# Antibody binders against clostridial ferredoxin

The target was ferredoxin from Clostridia: MTMNINEKKALYAFGCPNHQATIQRLRLLTALTPDPRTKKFFLNLIVKLSDDDMESRYTDFYYDVRIEMESTFFKGRKYEP

The starting antibody Fv, numbered sequentially along each chain: VH: DVQLQESGPGLVKPSQSLSLTCTVTGYSITGGFLLNWIRQFPGNKLEWMGYIYDFGIIFYNPSLKSRISITRDTSKNQFFLQLNSVTTEDTATYYCAIGFKGFDYWGQGTLVTVSA VL: DIVLTQSPTIMSVSPGEKVTLTCSASSSNSLAEIYWYQQKPGSSPKVWIYSTSNLASGVPARFSGSGSGTSYSLTISSMEAEDAASYFCLQSSVLSRTFGGGTKLELK

Computed backbone of the complex, before any changes:
Amino acid sequence: MTMNINEKKALYAFGCPNHQATIQRLRLLTALTPDPRTKKFFLNLIVKLSDDDMESRYTDFYYDVRIEMESTFFKGRKYEP
Amino acid sequence: DVQLQESGPGLVKPSQSLSLTCTVTGYSITGGFLLNWIRQFPGNKLEWMGYIYDFGIIFYNPSLKSRISITRDTSKNQFFLQLNSVTTEDTATYYCAIGFKGFDYWGQGTLVTVSA
Amino acid sequence: DIVLTQSPTIMSVSPGEKVTLTCSASSSNSLAEIYWYQQKPGSSPKVWIYSTSNLASGVPARFSGSGSGTSYSLTISSMEAEDAASYFCLQSSVLSRTFGGGTKLELK
Repeated sequence: MTMNINEKKALYAFGCPNHQATIQRLRLLTALTPDPRTKKFFLNLIVKLSDDDMESRYTDFYYDVRIEMESTFFKGRKYEP
Repeated sequence: DVQLQESGPGLVKPSQSLSLTCTVTGYSITGGFLLNWIRQFPGNKLEWMGYIYDFGIIFYNPSLKSRISITRDTSKNQFFLQLNSVTTEDTATYYCAIGFKGFDYWGQGTLVTVSA
Repeated sequence: DIVLTQSPTIMSVSPGEKVTLTCSASSSNSLAEIYWYQQKPGSSPKVWIYSTSNLASGVPARFSGSGSGTSYSLTISSMEAEDAASYFCLQSSVLSRTFGGGTKLELK
């Protein structure tokens, strides 16, 4: 399964290492977002994350996304709050 | 390096609107951080006021939701706070802050006094 | 709707003593993350500990964070003068950010 840059940004901003918690966060965000196009974006992301074998791979995938986004935003510097 | 600077009037009369600008340098505000407003009251209590994010996503503290508006201008790399119908209880130091989940970068803060 | 309680409001500690600051949430939220901020007079808050236990860049190793559920703490293994400051916990979730009331840590 592949994600585009906007899906990765959203996963990094709103997700966490726990698969079910991330899905619950995205469902909540979807319910509270009034714009239909944005709502469809989050629904599609939830569908991608709900693939049958995603649960076992999710935590590693999340950390891969985190590393990619941190490299993208800080030009080779690791992000540290 | 990332820097944030609040600007706007330091004195506002009751019943008027408070308007502040956060100018961001060293980071594009479309880069995936949540763009927050926070205030600190006399006595040091902190209150998160709301954030704006990509895709037009905006969330407000429920205690403020009828009075607050947060907007942004990506071409100027700025985001804005408007708080309507202010009272003396809105006197506080106002901060802008950004981060993915927490508040990783903060402005220096600007004191807004609400007084007749 | 979440209330974060930090007690005591003021704590005075001698140099070299172990310090434990507490942050209690009114309810558990598995979707939320706990942050700690340090603030000195005249300055903005600074992120000190993120995601319960991770030290922010530049934070001395004498600091640590722990906790789960409704009970969280920030610990300083040995108090130093530069650690005197106010410390705030933050519960962060998708929709809300709630600060604790803060603890002012003073050097005795």

All structures and changes in binding described here were computed, not measured.

## The heavy-chain CDRs and light-chain CDR-L1

The first mutant combined heavy-chain K101I and G102A in CDR-H3. Lys101 had hydrogen-bonded to the target's Gly15 backbone and Tyr62, near the like-charged Arg25, while Gly102 had no steady contact. The mutant's predicted hold on the target was far weaker than that of the template, the best design so far. No reliable pose emerged. Lost hydrogen bonds or a stiffer loop could have been responsible.

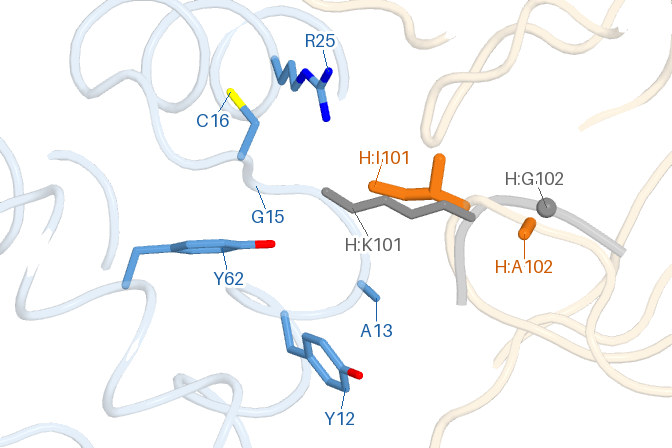
Heavy-chain K101I and G102A laid onto the template's pose near the target's Gly15, Arg25 and Tyr62, with old side chains gray, new ones orange and target residues blue. Dashes in these pictures mark polar contacts in a single prediction; only those that persist from model to model count as bonds in the text.

Heavy-chain Y53E and F55V altered CDR-H2. Tyr53 had rested on the target's Ala13 and Phe14, and Phe55 on Asn6, Thr38 and Phe41, with a backbone hydrogen bond to Thr38. The pair amounted to a major downgrade in predicted binding. The complex could not be modelled confidently, perhaps because two rings had left a largely nonpolar surface.

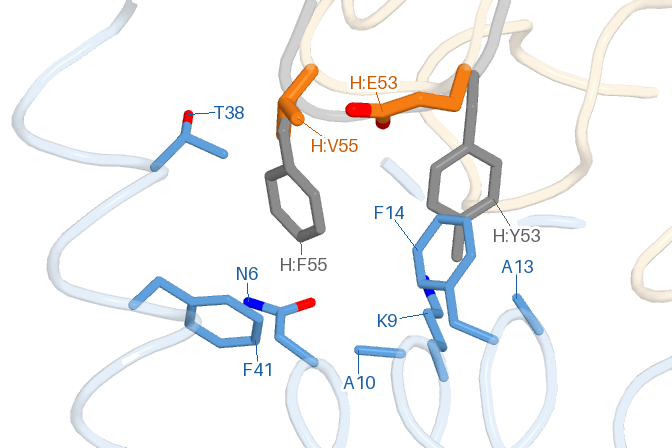
Heavy-chain Y53E and F55V with the target's Ala13, Phe14, Thr38 and Phe41.

Heavy-chain K101S came with light-chain L31F in CDR-L1, where leucine had touched the target's Ala21 and hydrogen-bonded through its backbone to Arg25. Against the template, predicted binding was about equivalent. Ser101 lost the lysine's hydrogen bonds, while Phe31 kept the leucine's contacts and added the target's Gln24. The pose shifted, and contacts gained elsewhere may have offset the losses.

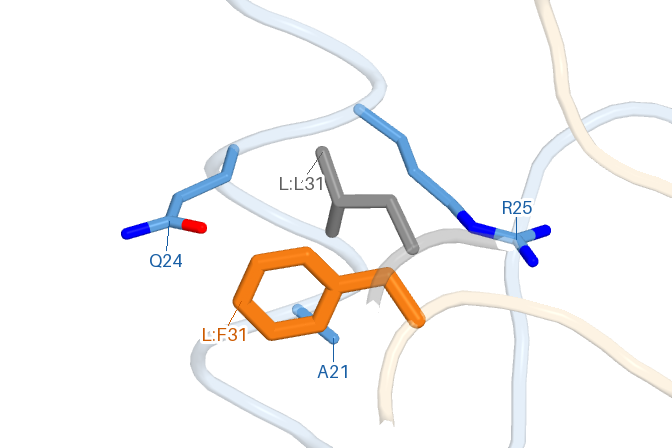
Light-chain L31F with the target's Ala21, Gln24 and Arg25.

Heavy-chain D54E lengthened a CDR-H2 residue with no steady contact, and heavy-chain K101R replaced the lysine bonded to the target's Gly15 and Tyr62. The modelled interaction was essentially unaffected. Glu54 only grazed the target's Asn6 and Lys9. Arg101 kept the Gly15 bond, lost the Tyr62 bond and lay near the target's Arg25 and Arg66, so the charge mismatch remained.

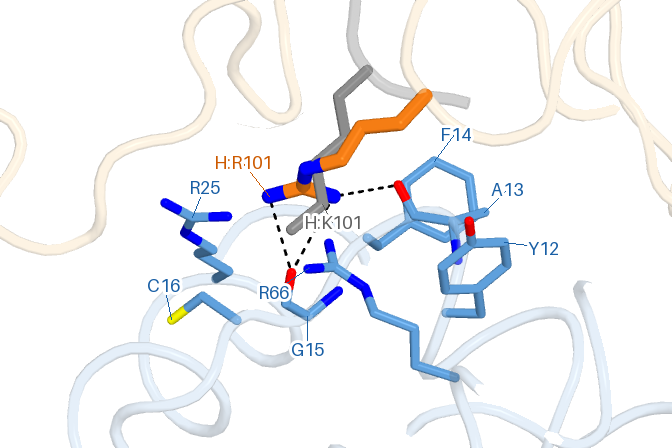
Heavy-chain K101R with the target's Gly15, Arg25 and Arg66.

Heavy-chain F100W enlarged a CDR-H3 ring that had touched the target's Tyr12, Ala13, Phe73 and Tyr79. Alongside it, light-chain A56L changed a CDR-L2 residue that had brushed the target's Pro81. The binder's predicted hold was about unchanged. In a shifted pose, Trp100 met the target's Lys9, Tyr12 and Phe73, and Leu56 reached Phe74 and Arg77. Heavy-chain Phe33 lost Phe74, suggesting that the added bulk mostly rearranged the packing.

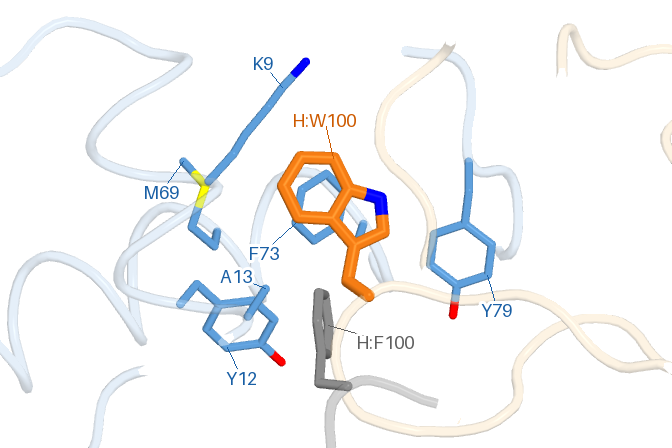
Heavy-chain F100W with the target's Lys9, Tyr12, Phe73 and Tyr79.

## Around the target's Leu29 and Leu32

Heavy-chain F59Y added a hydroxyl to a CDR-H2 ring lying against the target's Leu29 and Leu32. It counted as a roughly neutral swap for predicted binding. Tyr59 only skimmed Leu32, and the pose moved. A new salt bridge from light-chain Glu33 to the target's Arg66 may have helped balance the lost packing.

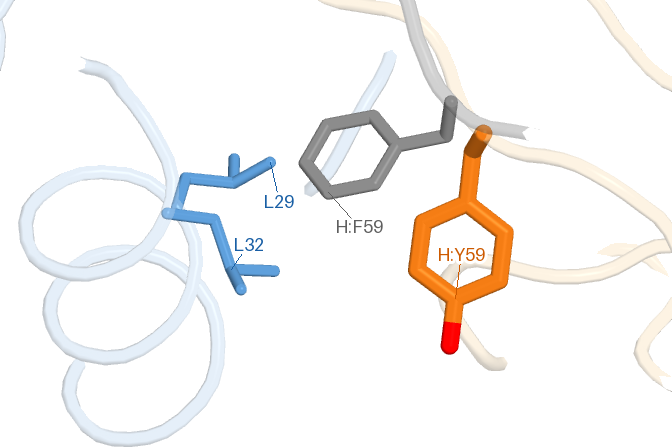
Heavy-chain F59Y with the target's Leu29 and Leu32.

Light-chain L95E put an acid in CDR-L3, where leucine had touched the target's Leu28 and Leu32. Compared with the template, predicted binding was stronger, and this mutant became the template. Glu95 kept only Leu32, while heavy-chain Ile57 gained the target's Leu29. With no salt bridge from the glutamate, the contacts did not readily explain the gain.

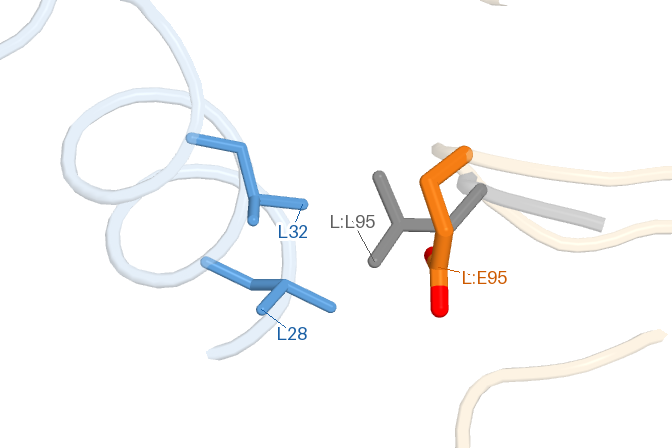
Light-chain L95E with the target's Leu28 and Leu32.

## The target's first helix and Arg25

Heavy-chain Y53R was paired with light-chain S57T. In this template, Tyr53 had covered the target's Ala13 and Phe14 and hydrogen-bonded to the Lys9 backbone, while Ser57 in CDR-L2 had scarcely reached the target's Glu80. The predicted interaction suffered badly, and no dependable pose was found. Arginine probably fitted poorly on a nonpolar patch beside a lysine, though the two swaps were not separated.

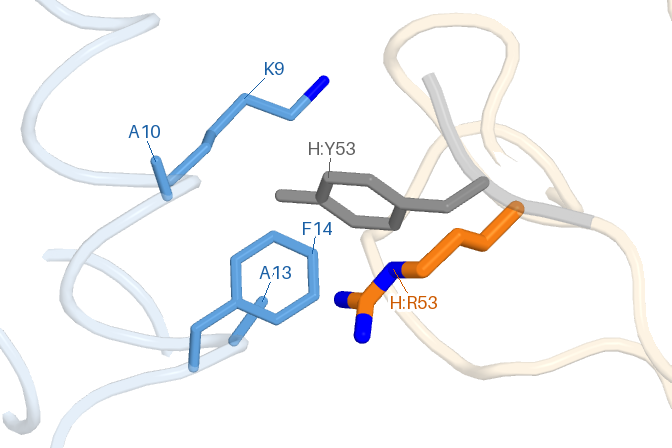
Heavy-chain Y53R with the target's Lys9, Ala13 and Phe14.

Heavy-chain Y53F removed the hydroxyl from that same ring, and heavy-chain F100Y added one to a ring then touching the target's Tyr12 and Phe74. The mutant's predicted hold was far stronger, and both swaps entered the template. Phe53 lay against the target's Lys9, Ala13 and Phe14. Tyr100 packed against the target's Tyr12, Arg66 and Tyr79, hydrogen-bonding to Tyr62 and, through its backbone, to Tyr79. Heavy-chain Asp54 also gained a salt bridge to Lys9. Each ring plausibly suited its surroundings better, but neither swap could be credited alone.

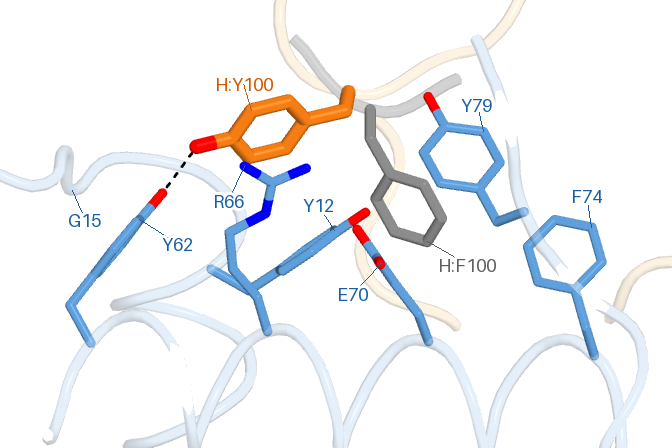
Heavy-chain F100Y with the target's Tyr12, Tyr62, Arg66 and Tyr79.

Heavy-chain K101R and light-chain L31F were then tried together. Lys101 had bonded to the target's Gly15 backbone, and Leu31 had touched the target's Ala21, Gln24 and Arg25. This was a steep downgrade in modelled binding. Arg101 bonded to the target's Phe14 and Gly15 backbones, Phe31 lost Ala21, and heavy-chain Tyr100 lost its contacts with the target's Tyr79. Each swap had appeared in a neutral mutant earlier, so the cost seemed to depend on their pairing or on the changed template.

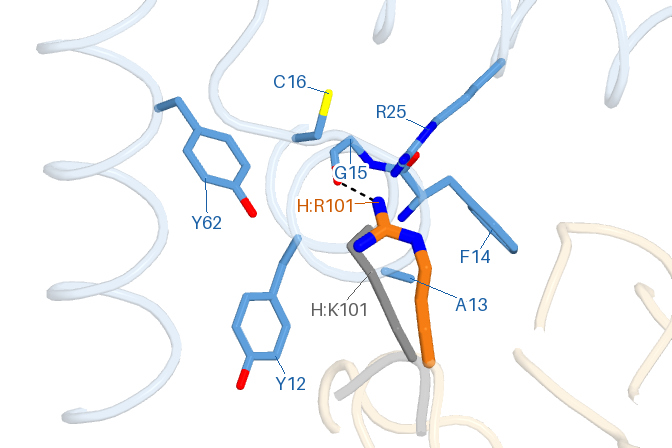
Heavy-chain K101R with the target's Phe14, Gly15 and Arg25.

Heavy-chain K101G removed the side chain reaching the target's Gly15, while light-chain V94I enlarged a CDR-L3 residue touching the target's Arg25 and Leu29. Relative to the template, predicted binding was weaker. Ile94 kept both contacts, but Gly101 made no steady ones, and heavy-chain Tyr100 lost its hydrogen bonds to the target's Tyr62 and Tyr79. A looser CDR-H3 was one possible cause.

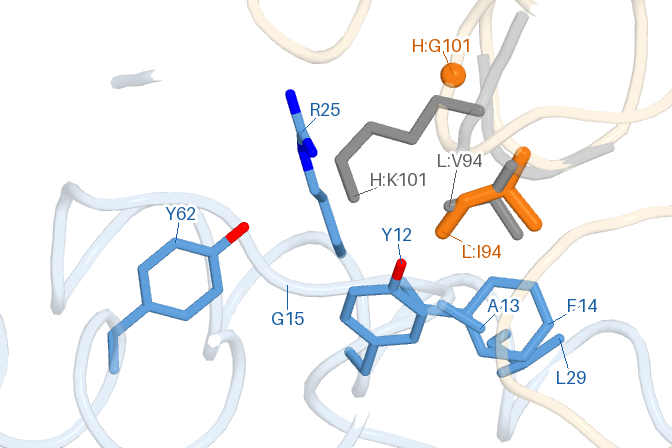
Heavy-chain K101G and light-chain V94I with the target's Gly15, Arg25, Leu29 and Tyr62.

Heavy-chain F53P, made alone, replaced the ring spanning the target's Lys9, Ala13 and Phe14. The computed interaction suffered greatly. Pro53 reached only Phe14, and heavy-chain Phe55 lost its backbone bond to the target's Thr38. Proline likely covered too little surface and may also have distorted CDR-H2.

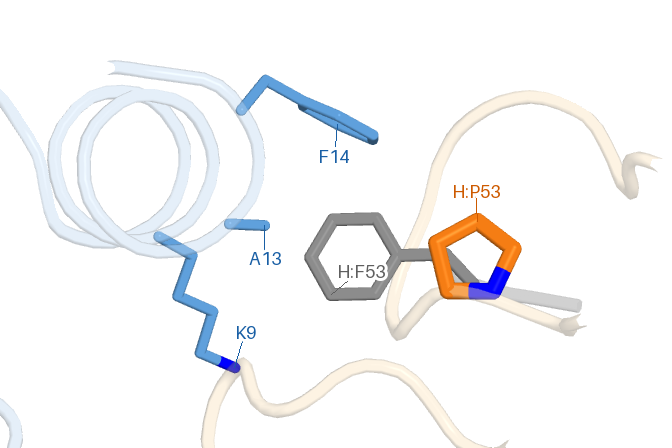
Heavy-chain F53P with the target's Lys9, Ala13 and Phe14.

## CDR-H1, the light chain and the target's tail

Heavy-chain F33L changed a CDR-H1 ring nestled among the target's Tyr12, Phe74 and Tyr79. The mutant's hold on the target was predicted to be weaker. Leu33 retained Tyr12 and Phe74 but missed Tyr79, suggesting that it took a larger, flat side chain to span all three aromatics.

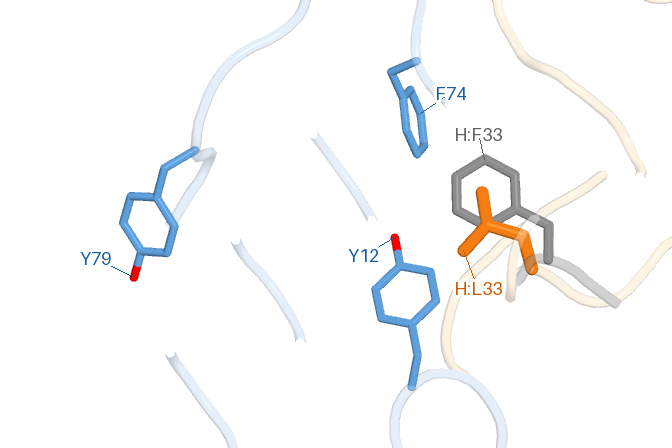
Heavy-chain F33L with the target's Tyr12, Phe74 and Tyr79.

Light-chain E33F replaced a CDR-L1 glutamate that had formed a salt bridge with the target's Arg25. In the predictions, it was close to a neutral swap. Phe33 lay against the target's Cys16 and Arg25, and heavy-chain Lys101 also gained Cys16. This packing may have made up for the lost charge pair.

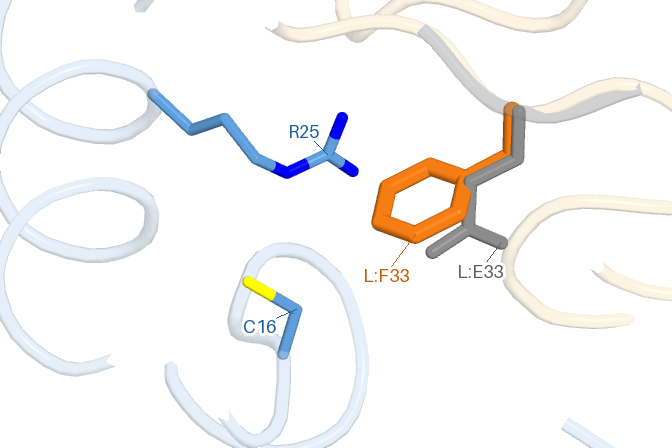
Light-chain E33F with the target's Cys16 and Arg25.

Heavy-chain G32P in CDR-H1 came with light-chain Y50R in the framework. Gly32 had only grazed the target's Lys9, Tyr12, Ala13 and Phe73, and Tyr50 had rested on the target's Pro81. Set against the template, predicted binding was stronger, and both swaps were carried forward. Pro32 packed against the target's Lys9, Tyr12, Met69 and Phe73, while Arg50 kept Pro81 and added a hydrogen bond to its backbone. Heavy-chain Gly26 and Ser28 formed backbone-to-backbone bonds with the target's Lys75 and Phe73, although some other hydrogen bonds were lost. Proline may have filled a gap and steadied the loop, but its share of the gain was not isolated.

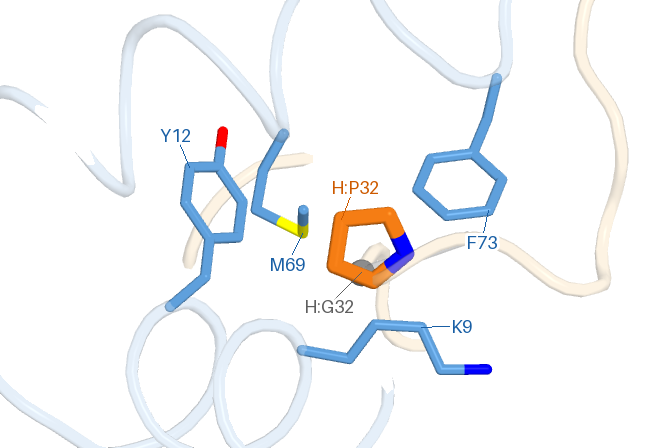
Heavy-chain G32P with the target's Lys9, Tyr12, Met69 and Phe73.

## The target's Phe14 and Gln24

Heavy-chain F53E and light-chain L31E introduced acids where Phe53 had covered the target's Lys9, Ala13 and Phe14, and Leu31 had touched its Gln24 and Arg25. The modelled interaction suffered severely. Glu53 reached only Phe14, and Glu31 kept only its backbone bond to Arg25. Neither formed a salt bridge, so packing was apparently lost with nothing to replace it.

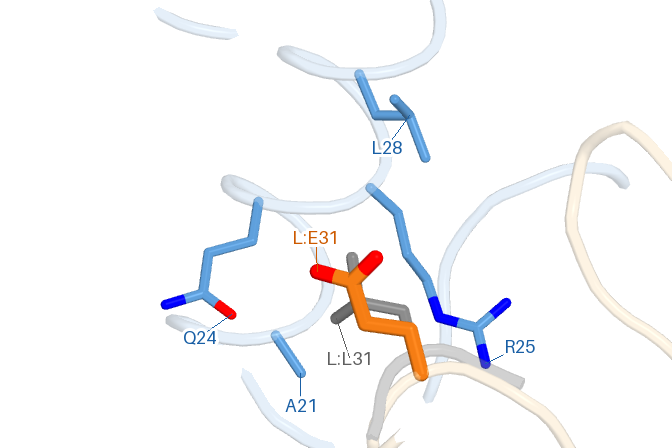
Light-chain L31E with the target's Ala21, Gln24, Arg25 and Leu28.

## What the predictions favored

The best design overall carried heavy-chain G32P, Y53F and F100Y with light-chain Y50R and L95E. It had a confidently modelled interface and was predicted to bind far better than the starting antibody.

Its sequence: VH: DVQLQESGPGLVKPSQSLSLTCTVTGYSITGPFLLNWIRQFPGNKLEWMGYIFDFGIIFYNPSLKSRISITRDTSKNQFFLQLNSVTTEDTATYYCAIGYKGFDYWGQGTLVTVSA VL: DIVLTQSPTIMSVSPGEKVTLTCSASSSNSLAEIYWYQQKPGSSPKVWIRSTSNLASGVPARFSGSGSGTSYSLTISSMEAEDAASYFCLQSSVESRTFGGGTKLELK

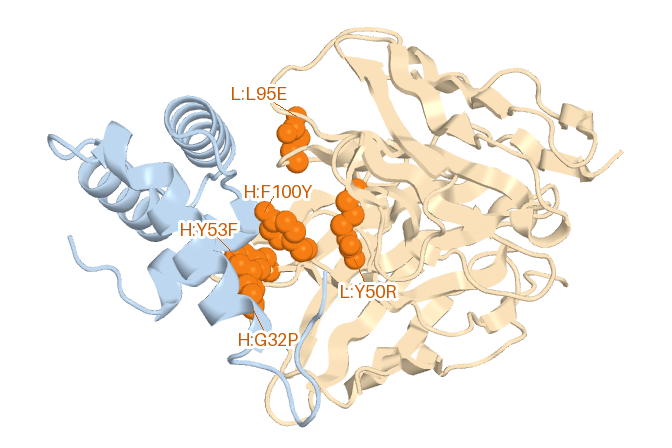
The whole final complex, with the target pale blue, the binder pale orange and side chains that differ from the start as orange spheres.

The predictions favored aromatic rings around the target's first helix and tail. Heavy-chain position 53 suited phenylalanine over the target's Lys9, Ala13 and Phe14, and heavy-chain position 33 preferred phenylalanine to leucine among Tyr12, Phe74 and Tyr79. Tyrosine at heavy-chain position 100 offered both packing and a hydrogen bond to the target's Tyr62. Heavy-chain Phe55, Ile57 and Phe59 covered the neighboring, mostly nonpolar surface, including the target's Leu29, Leu32, Phe41 and Phe42.

Heavy-chain Pro32 and light-chain Arg50 were favored as a pair, with proline against the target's Tyr12 and Phe73 and arginine bonded to Pro81. Glutamate was favored at light-chain position 95, for unclear reasons. Lysine remained the safest choice at heavy-chain position 101, bonding to the target's backbone despite the nearby Arg25, while light-chain position 33 accepted either an acid or a ring against that arginine.

The main things to avoid were proline or a charge at heavy-chain position 53, although the charges were only tried alongside other swaps. Changes around heavy-chain Lys101 also called for caution, since on the later template they coincided with Tyr100 losing hydrogen bonds and with weaker predicted binding.